Tuning an antibody Fv against a bacterial DUF6922 protein

One glutamate stood out at this site: it projected from a target helix into a ring of light-chain residues, with an aspartate of like charge close by. The target was a bacterial DUF6922 domain-containing protein, possibly just one domain of it, and the binder was an antibody Fv. Every structure and change in binding described here was computed, not measured.

Target sequence: MEFNKNLFWDVQVETLDLEKHARFIIERVVSRGNRQDWQLLKRVYGKERIRDEAVRIRSLDKKTVSFLSVYLGLEKAEFRCCS

Starting Fv: VH: DVQLQESGPSLVKPSQTLSLTCSVTGDSIDSEFWSWIRKFPGNRLEYMGYVAYSGVTRYNPSLKSRISITRDTSKNQYYLDLNSVTTEDTATYYCANYPLEYWGQGTLVTVSA VL: DIVLTQSPATLSVTPGNSVSLSCRASQSVDNALHWYQQKSHESPRLLIKYVSIRESGIPSRFSGSGSGTDFTLSINSVETEDFGMYFCQQSKNGLRTFGGGTKLEIK

Here is the predicted structure of the unmutated complex.
Amino acid sequence: MEFNKNLFWDVQVETLDLEKHARFIIERVVSRGNRQDWQLLKRVYGKERIRDEAVRIRSLDKKTVSFLSVYLGLEKAEFRCCS
Amino acid sequence: DVQLQESGPSLVKPSQTLSLTCSVTGDSIDSEFWSWIRKFPGNRLEYMGYVAYSGVTRYNPSLKSRISITRDTSKNQYYLDLNSVTTEDTATYYCANYPLEYWGQGTLVTVSA
Amino acid sequence: DIVLTQSPATLSVTPGNSVSLSCRASQSVDNALHWYQQKSHESPRLLIKYVSIRESGIPSRFSGSGSGTDFTLSINSVETEDFGMYFCQQSKNGLRTFGGGTKLEIK
């Protein structure tokens, strides 16, 4: 896994597991990642896994929610962060 | 430890509304999305729909305007209403979380005259 | 509407032997394919999510494979506790449908 390690400054990157920490990794990439990080996220998880995890993220900023809403075809109200 | 338990009548007459309750213990219902699923005689499973954190719902198109899923956070419960039932709605009804990771024990509802 | 066709409908096996259960989708479901077990008088239990990811607590004798439209659940060295119904379920675009099931029974 070659996500930008700067996204994970507050944890030991070697302890991250793609399955156990999927929601955490997705949140970091969609909130703070660059274009390359985003493309990698789509390859690693796929659109359907990203949908299932993203709606359950506790906090996302407005720009990120607007982006994900368009990408996933969801109403903003379907996101946990926006309830 | 999250537990889900379905409750409601086991017998409903045709044309009436089937109303079920899912009681959630061990977690708050506003921490998750919640689903209803049913299993017909003959082992066919059908996803019915879910309610999101905001109260927004998404329903199986086959149930059209007959279905309503609602919640009451003060009681930690969410509900299924299925209108205008027929004998074809006889099934075991399950509540579960949104991605169907954990399920209630199920409750059999028979629709008959 | 994505139809999942499971085959065979019934599979008889002697404990200790290995089996494969098939699920075929009418159109691509990408990786959004999951497997459930349901024993008599019990609720469905998630076994495998996203094709090949085993749910926590599921024995390693269960494995999933496939892609697109053709998916397989494999059970290596079937145990007596494994008998029951097996369902595939797809979740593409958030719309969930189930296959018709395969009954695994003792030979």

Numbering runs sequentially along each chain and follows no antibody scheme. In each round, a script mutated the best design so far, the incumbent, and the variant was compared with it.

Round 1. Heavy Y53I was paired with light G94E. In CDR-H2, Tyr53 had rested against target Arg80, while Gly94 in CDR-L3 had grazed target Glu48 and Arg51. The target was predicted to find this variant a looser partner, and the starting design stayed. No reliable binding pose emerged, so the cause could not be traced to either mutation.

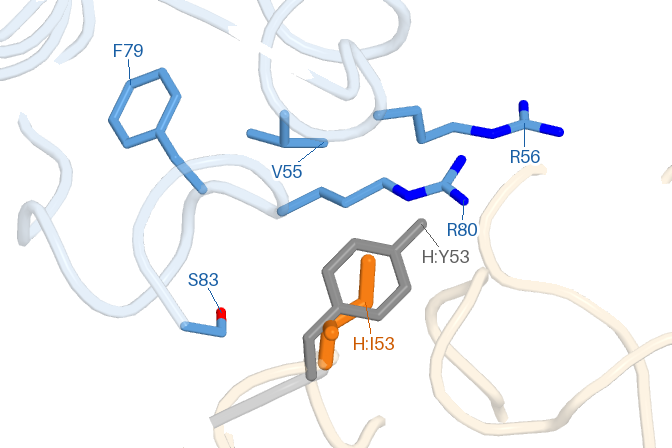
Heavy Y53I near target Val55, Phe79 and Arg80, with the old side chain gray, the new one orange and target residues blue. Here and below, any dashes link polar atoms that lie close in one sampled model; only those that persist from model to model count as bonds in the text.

Round 2. Heavy F33S removed a CDR-H1 ring lying against target Val55 and Glu78, and light I53T altered a CDR-L2 contact with target Glu19. Predicted binding was judged equivalent, so neither was kept. Ser33 made no lasting contact, while Thr53 still leaned on Glu19. The ring apparently contributed little, unless the two effects cancelled.

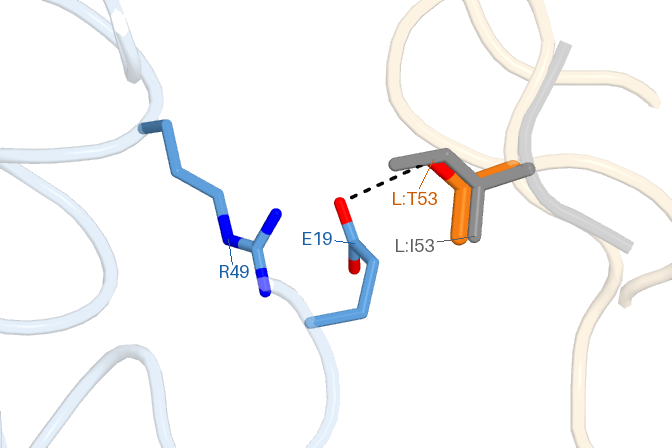
Light I53T beside target Glu19 and Arg49.

Round 3. Light G94L added a side chain where glycine had only brushed target Glu48 and Arg51. Predicted engagement was enhanced, and the variant became the incumbent. Leu94 settled against target Arg51 and Leu74, probably covering nonpolar surface that glycine left open. The backbones of light Ser91 and Lys92 gained hydrogen bonds to Arg51, and heavy Arg58 formed a salt bridge with target Glu78. Light Lys92 and Asn93 gave up contacts with Glu48.

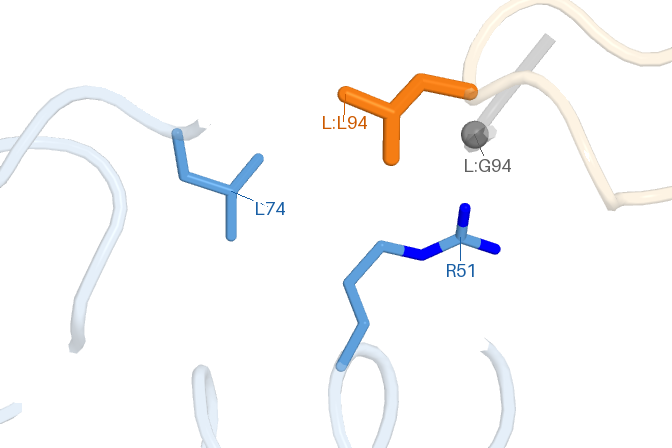
Light G94L with target Arg51 and Leu74.

Round 4. Light A32S added a hydroxyl to a CDR-L1 alanine nestled against target Glu48. Modelled binding deteriorated, and alanine was retained. Ser32 hardly reached the glutamate, although light Lys92 regained contact with it. A small nonpolar group seemed to suit this spot better than a polar one.

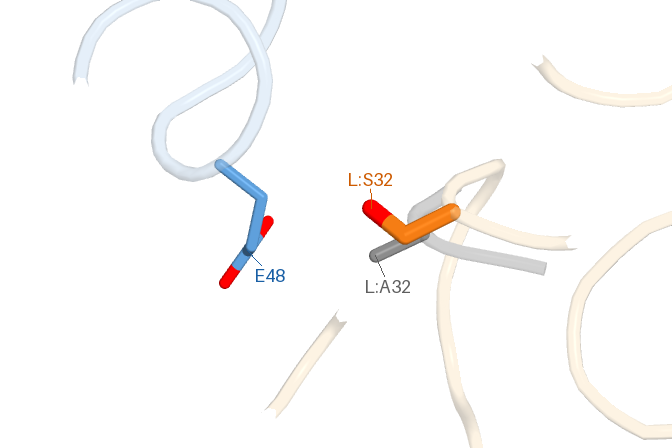
Light A32S next to target Glu48.

Round 5. Heavy Y53F came with light L94V. The tyrosine had lain against target Val55, Phe79 and Arg80, and the leucine against Arg51 and Leu74. The variant was predicted to bind just like the incumbent, which stayed. Phe53 kept only Arg80, and Val94 only Arg51, suggesting that an aromatic ring and a smaller hydrophobe preserved enough of the fit.

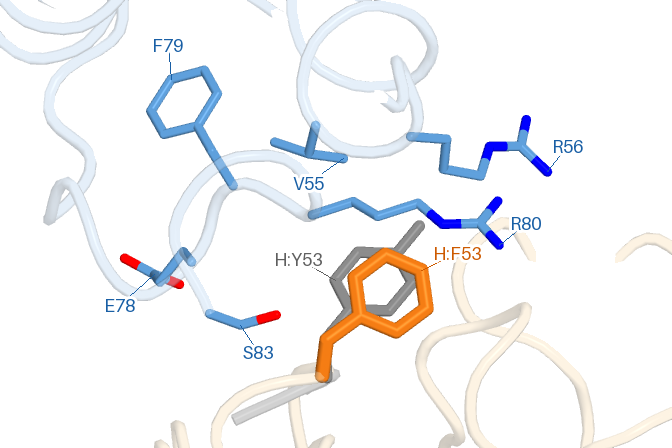
Heavy Y53F among target Val55, Phe79 and Arg80.

Round 6. Heavy R58S and light N31R replaced, respectively, a salt bridge partner of target Glu78 and a residue hydrogen-bonded to the backbone of target Tyr45. In the model, this looked like a large step backward, and it was dropped. Neither new residue held a contact, and a new salt bridge from light Lys92 to target Glu48 evidently did not compensate. Either loss could have been responsible.

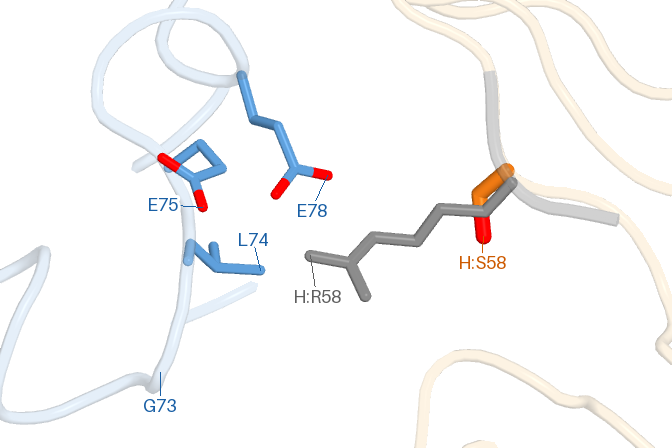
Heavy R58S near target Leu74 and Glu78.

Round 7. Heavy Y50P and light Y50I exchanged a tyrosine in each chain. The heavy one had hydrogen-bonded to target Glu78, while the light one lay along target Arg49 and hydrogen-bonded to Asp52. The target was expected to find this a far looser partner, so both tyrosines stayed. The complex could not be placed with confidence. Neither replacement has a hydroxyl for a carboxylate, and proline may also have distorted its strand.

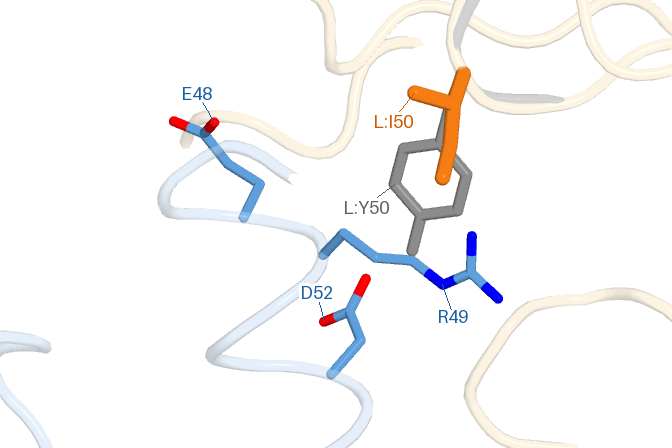
Light Y50I laid onto the earlier design's pose, with target Glu48, Arg49 and Asp52.

Round 8. Light A32V enlarged the alanine touching target Glu48. Computed binding was judged much worse, and the incumbent held. Val32 still touched Glu48, and light Lys49 moved away from the like-charged target Arg49, so the contacts did not explain the drop. A branched side chain may have been too bulky here.

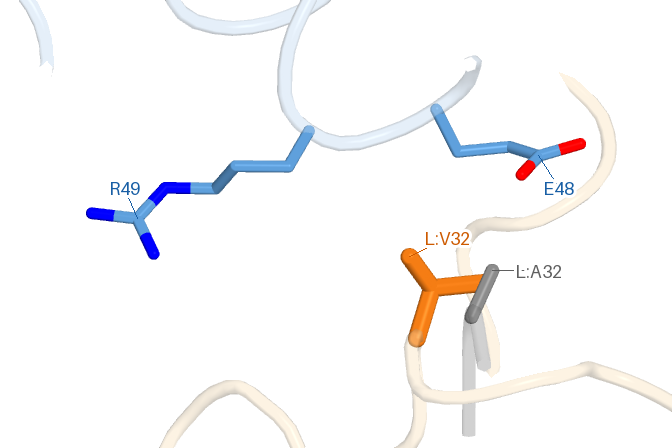
Light A32V with target Glu48 and Arg49.

Round 9. Light N31F and N93P replaced two asparagines, the first bonded to the target Tyr45 backbone and the second just skimming target Arg51. Predicted engagement was impaired, and both were discarded. Phe31 found no stable partner, Pro93 remained marginal, and light Lys92 formed a salt bridge with target Glu48. The missing hydrogen bond was a plausible cause, as in round 6, though proline could also have strained the loop.

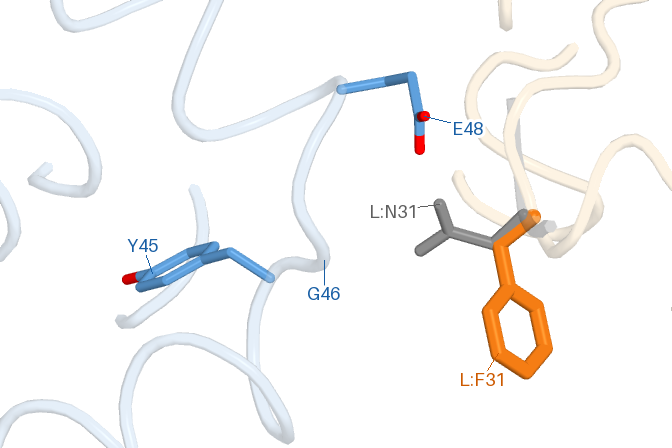
Light N31F near target Tyr45, Gly46 and Glu48.

Round 10. Heavy S31D and F33Q changed CDR-H1, where the serine had lightly touched target Arg80 and the phenylalanine had covered Val55 and Glu78. Modelled binding improved, making this the new incumbent. Asp31 formed a salt bridge with target Arg58, and its backbone hydrogen-bonded to Arg80. Gln33 only brushed the ring's former partners. An acid facing two arginines offered a likely explanation, but neither mutation was tested alone.

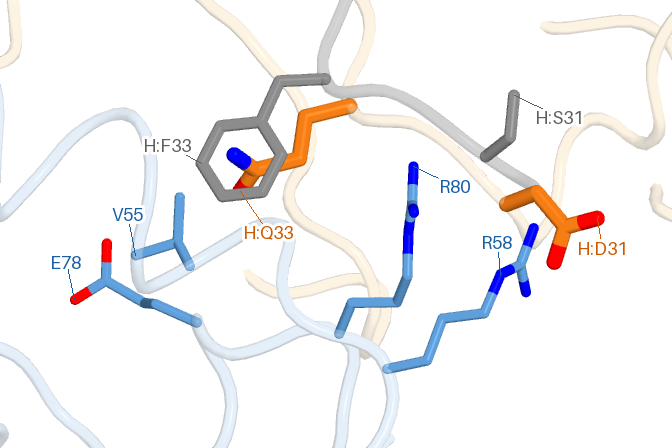
Heavy S31D and F33Q with target Val55, Arg58, Glu78 and Arg80.

Round 11. Light I53T returned by itself, replacing the isoleucine against target Glu19. The variant was predicted to bind about as tightly as the incumbent and was not adopted. Thr53 kept the contact and added a hydrogen bond to Glu19. That bond may simply have replaced bonds to water.

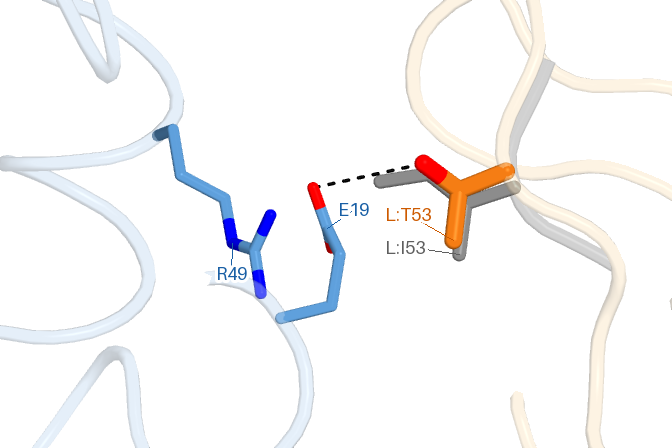
Light I53T alongside target Glu19 and Arg49.

Round 12. Light K92S shortened a lysine that lay against target Glu48 and bonded through its backbone to Arg51. By prediction, this was a major step backward, so lysine stayed. Ser92 kept the backbone bond but lost Glu48, while heavy Tyr53 picked up target Val55. The lysine's length, its positive charge or both probably mattered beside the glutamate.

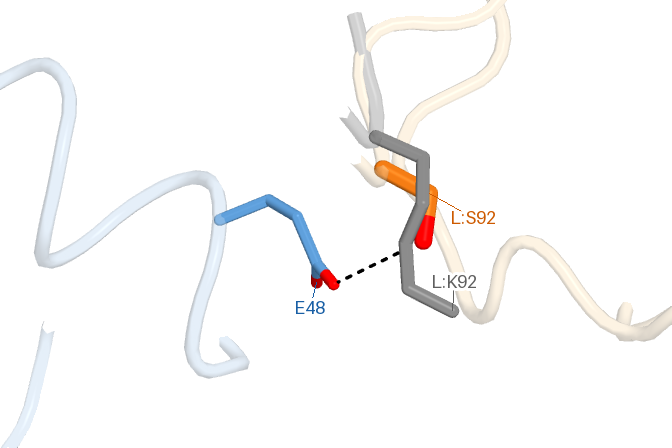
Light K92S near target Glu48.

Round 13. Heavy A52Y put a large ring where a CDR-H2 alanine had scarcely met target Glu78. The target was predicted to find it a looser partner, and it was set aside. Tyr52 pressed against Glu78 and hydrogen-bonded to it, but heavy Tyr50 lost its own bond there. The newcomer seemed to displace an existing partner.

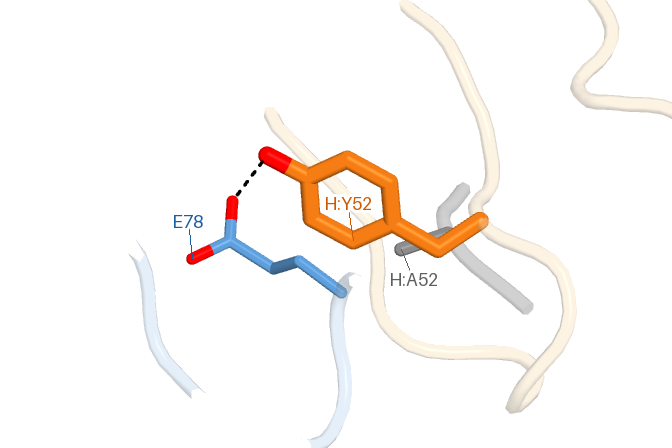
Heavy A52Y with target Glu78.

Round 14. Light L94G restored glycine in place of the leucine contacting target Arg51 and Leu74. Predicted binding was judged far worse, and leucine remained. Gly94 merely grazed target Glu48 and Arg51. Light Asn93 regained its backbone bond to Glu48, but light Asp30 lost its close fit there, and heavy Asp31 lost both its contacts. The leucine thus appeared to steady the wider interface.

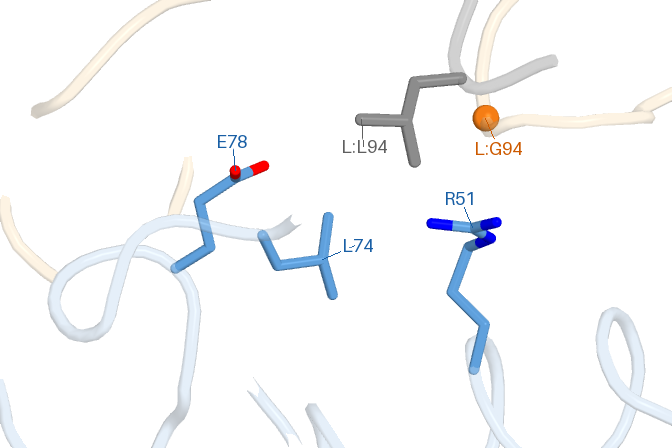
Light L94G with target Arg51, Leu74 and Glu78.

Round 15. Light I53T and L94G together changed the residues touching target Glu19 and target Arg51 and Leu74, respectively. Modelled engagement was severely impaired, and the pair was rejected. Thr53 still met Glu19, but Gly94 lost Leu74, and the salt bridges of heavy Asp31 and Arg58 vanished. Given rounds 11 and 14, the glycine most likely caused the damage.

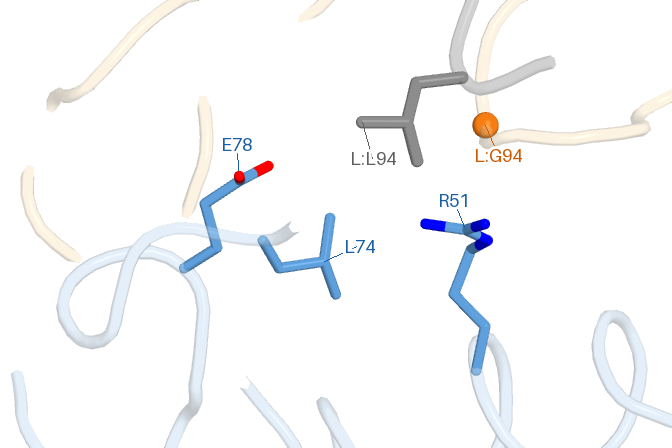
Light L94G near target Arg51, Leu74 and Glu78.

Round 16. Light A32K and L94E introduced charges where alanine had touched target Glu48 and leucine had touched Arg51 and Leu74. Computed binding deteriorated sharply, leaving the incumbent in place. No trustworthy pose was found. Both charges looked complementary on paper, but lysine may have crowded a tight spot, and glutamate may have suited nonpolar surface poorly.

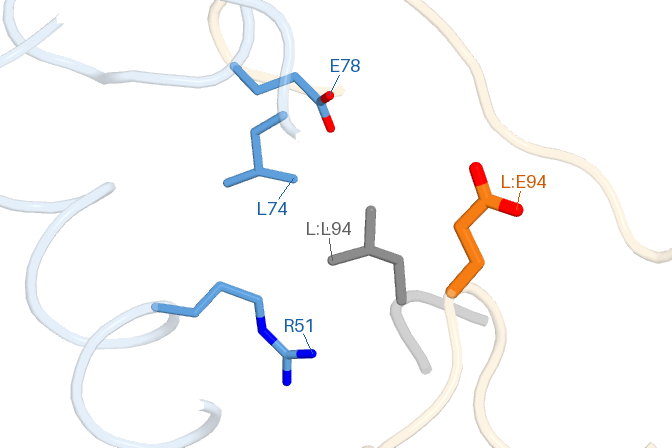
Light L94E laid onto the earlier design's pose, with target Arg51, Leu74 and Glu78.

Round 17. Heavy S54F replaced a CDR-H2 serine that touched target Ala77 and hydrogen-bonded to its backbone. The variant was predicted to bind more loosely and was not kept. Phe54 lay against target Ala77 and Cys82, and heavy Tyr53 and Val56 gained contacts. However, the serine's bond disappeared, and heavy Asp31 traded its salt bridge and hydrogen bond for simple contact with target Arg80. Extra packing apparently could not replace those polar interactions.

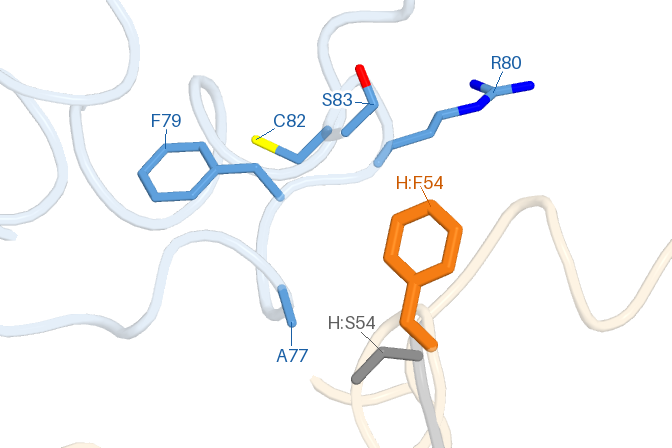
Heavy S54F with target Ala77, Arg80 and Cys82.

The overall best was the round 10 design, carrying light G94L and heavy S31D and F33Q. Its predicted binding was far better than the starting design's, with moderate confidence in the modelled interface.

Final Fv: VH: DVQLQESGPSLVKPSQTLSLTCSVTGDSIDDEQWSWIRKFPGNRLEYMGYVAYSGVTRYNPSLKSRISITRDTSKNQYYLDLNSVTTEDTATYYCANYPLEYWGQGTLVTVSA VL: DIVLTQSPATLSVTPGNSVSLSCRASQSVDNALHWYQQKSHESPRLLIKYVSIRESGIPSRFSGSGSGTDFTLSINSVETEDFGMYFCQQSKNLLRTFGGGTKLEIK

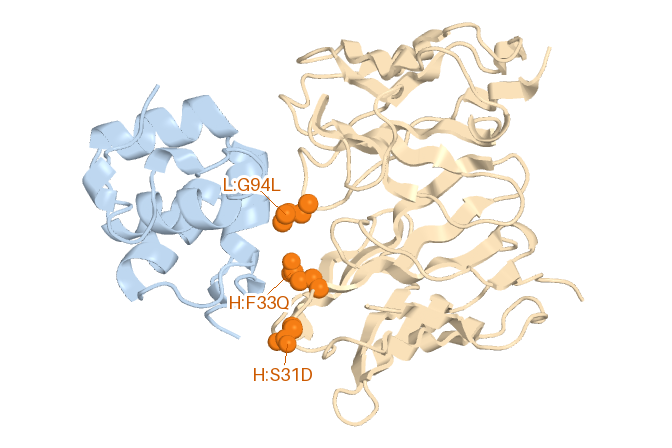
The whole final complex, with the target pale blue, the binder pale orange and side chains that differ from the start as orange spheres.

On the light chain, the predictions favored a hydrophobic residue at 94 against target Arg51 and Leu74, with leucine best supported, and both a small alanine at 32 and a long lysine at 92 against target Glu48. On the heavy chain, they favored Ser54 at the target Ala77 backbone, a small residue at 52, and Asp31 facing target Arg58, though that aspartate arrived together with Gln33.

Paired mutations gave weaker support for keeping heavy Tyr50 and Arg58 at target Glu78, a ring at heavy 53 against target Arg80, light Tyr50 at target Asp52 and light Asn31 at target Tyr45. The salt bridges from heavy Glu32 and Glu101 to target Arg56, and from light Lys49 to target Glu19, went untested. Heavy 33 and light 53 appeared tolerant. The predictions argued against glycine, and probably glutamate, at light 94, extra bulk or polarity at light 32, and large rings that disrupted existing hydrogen bonds.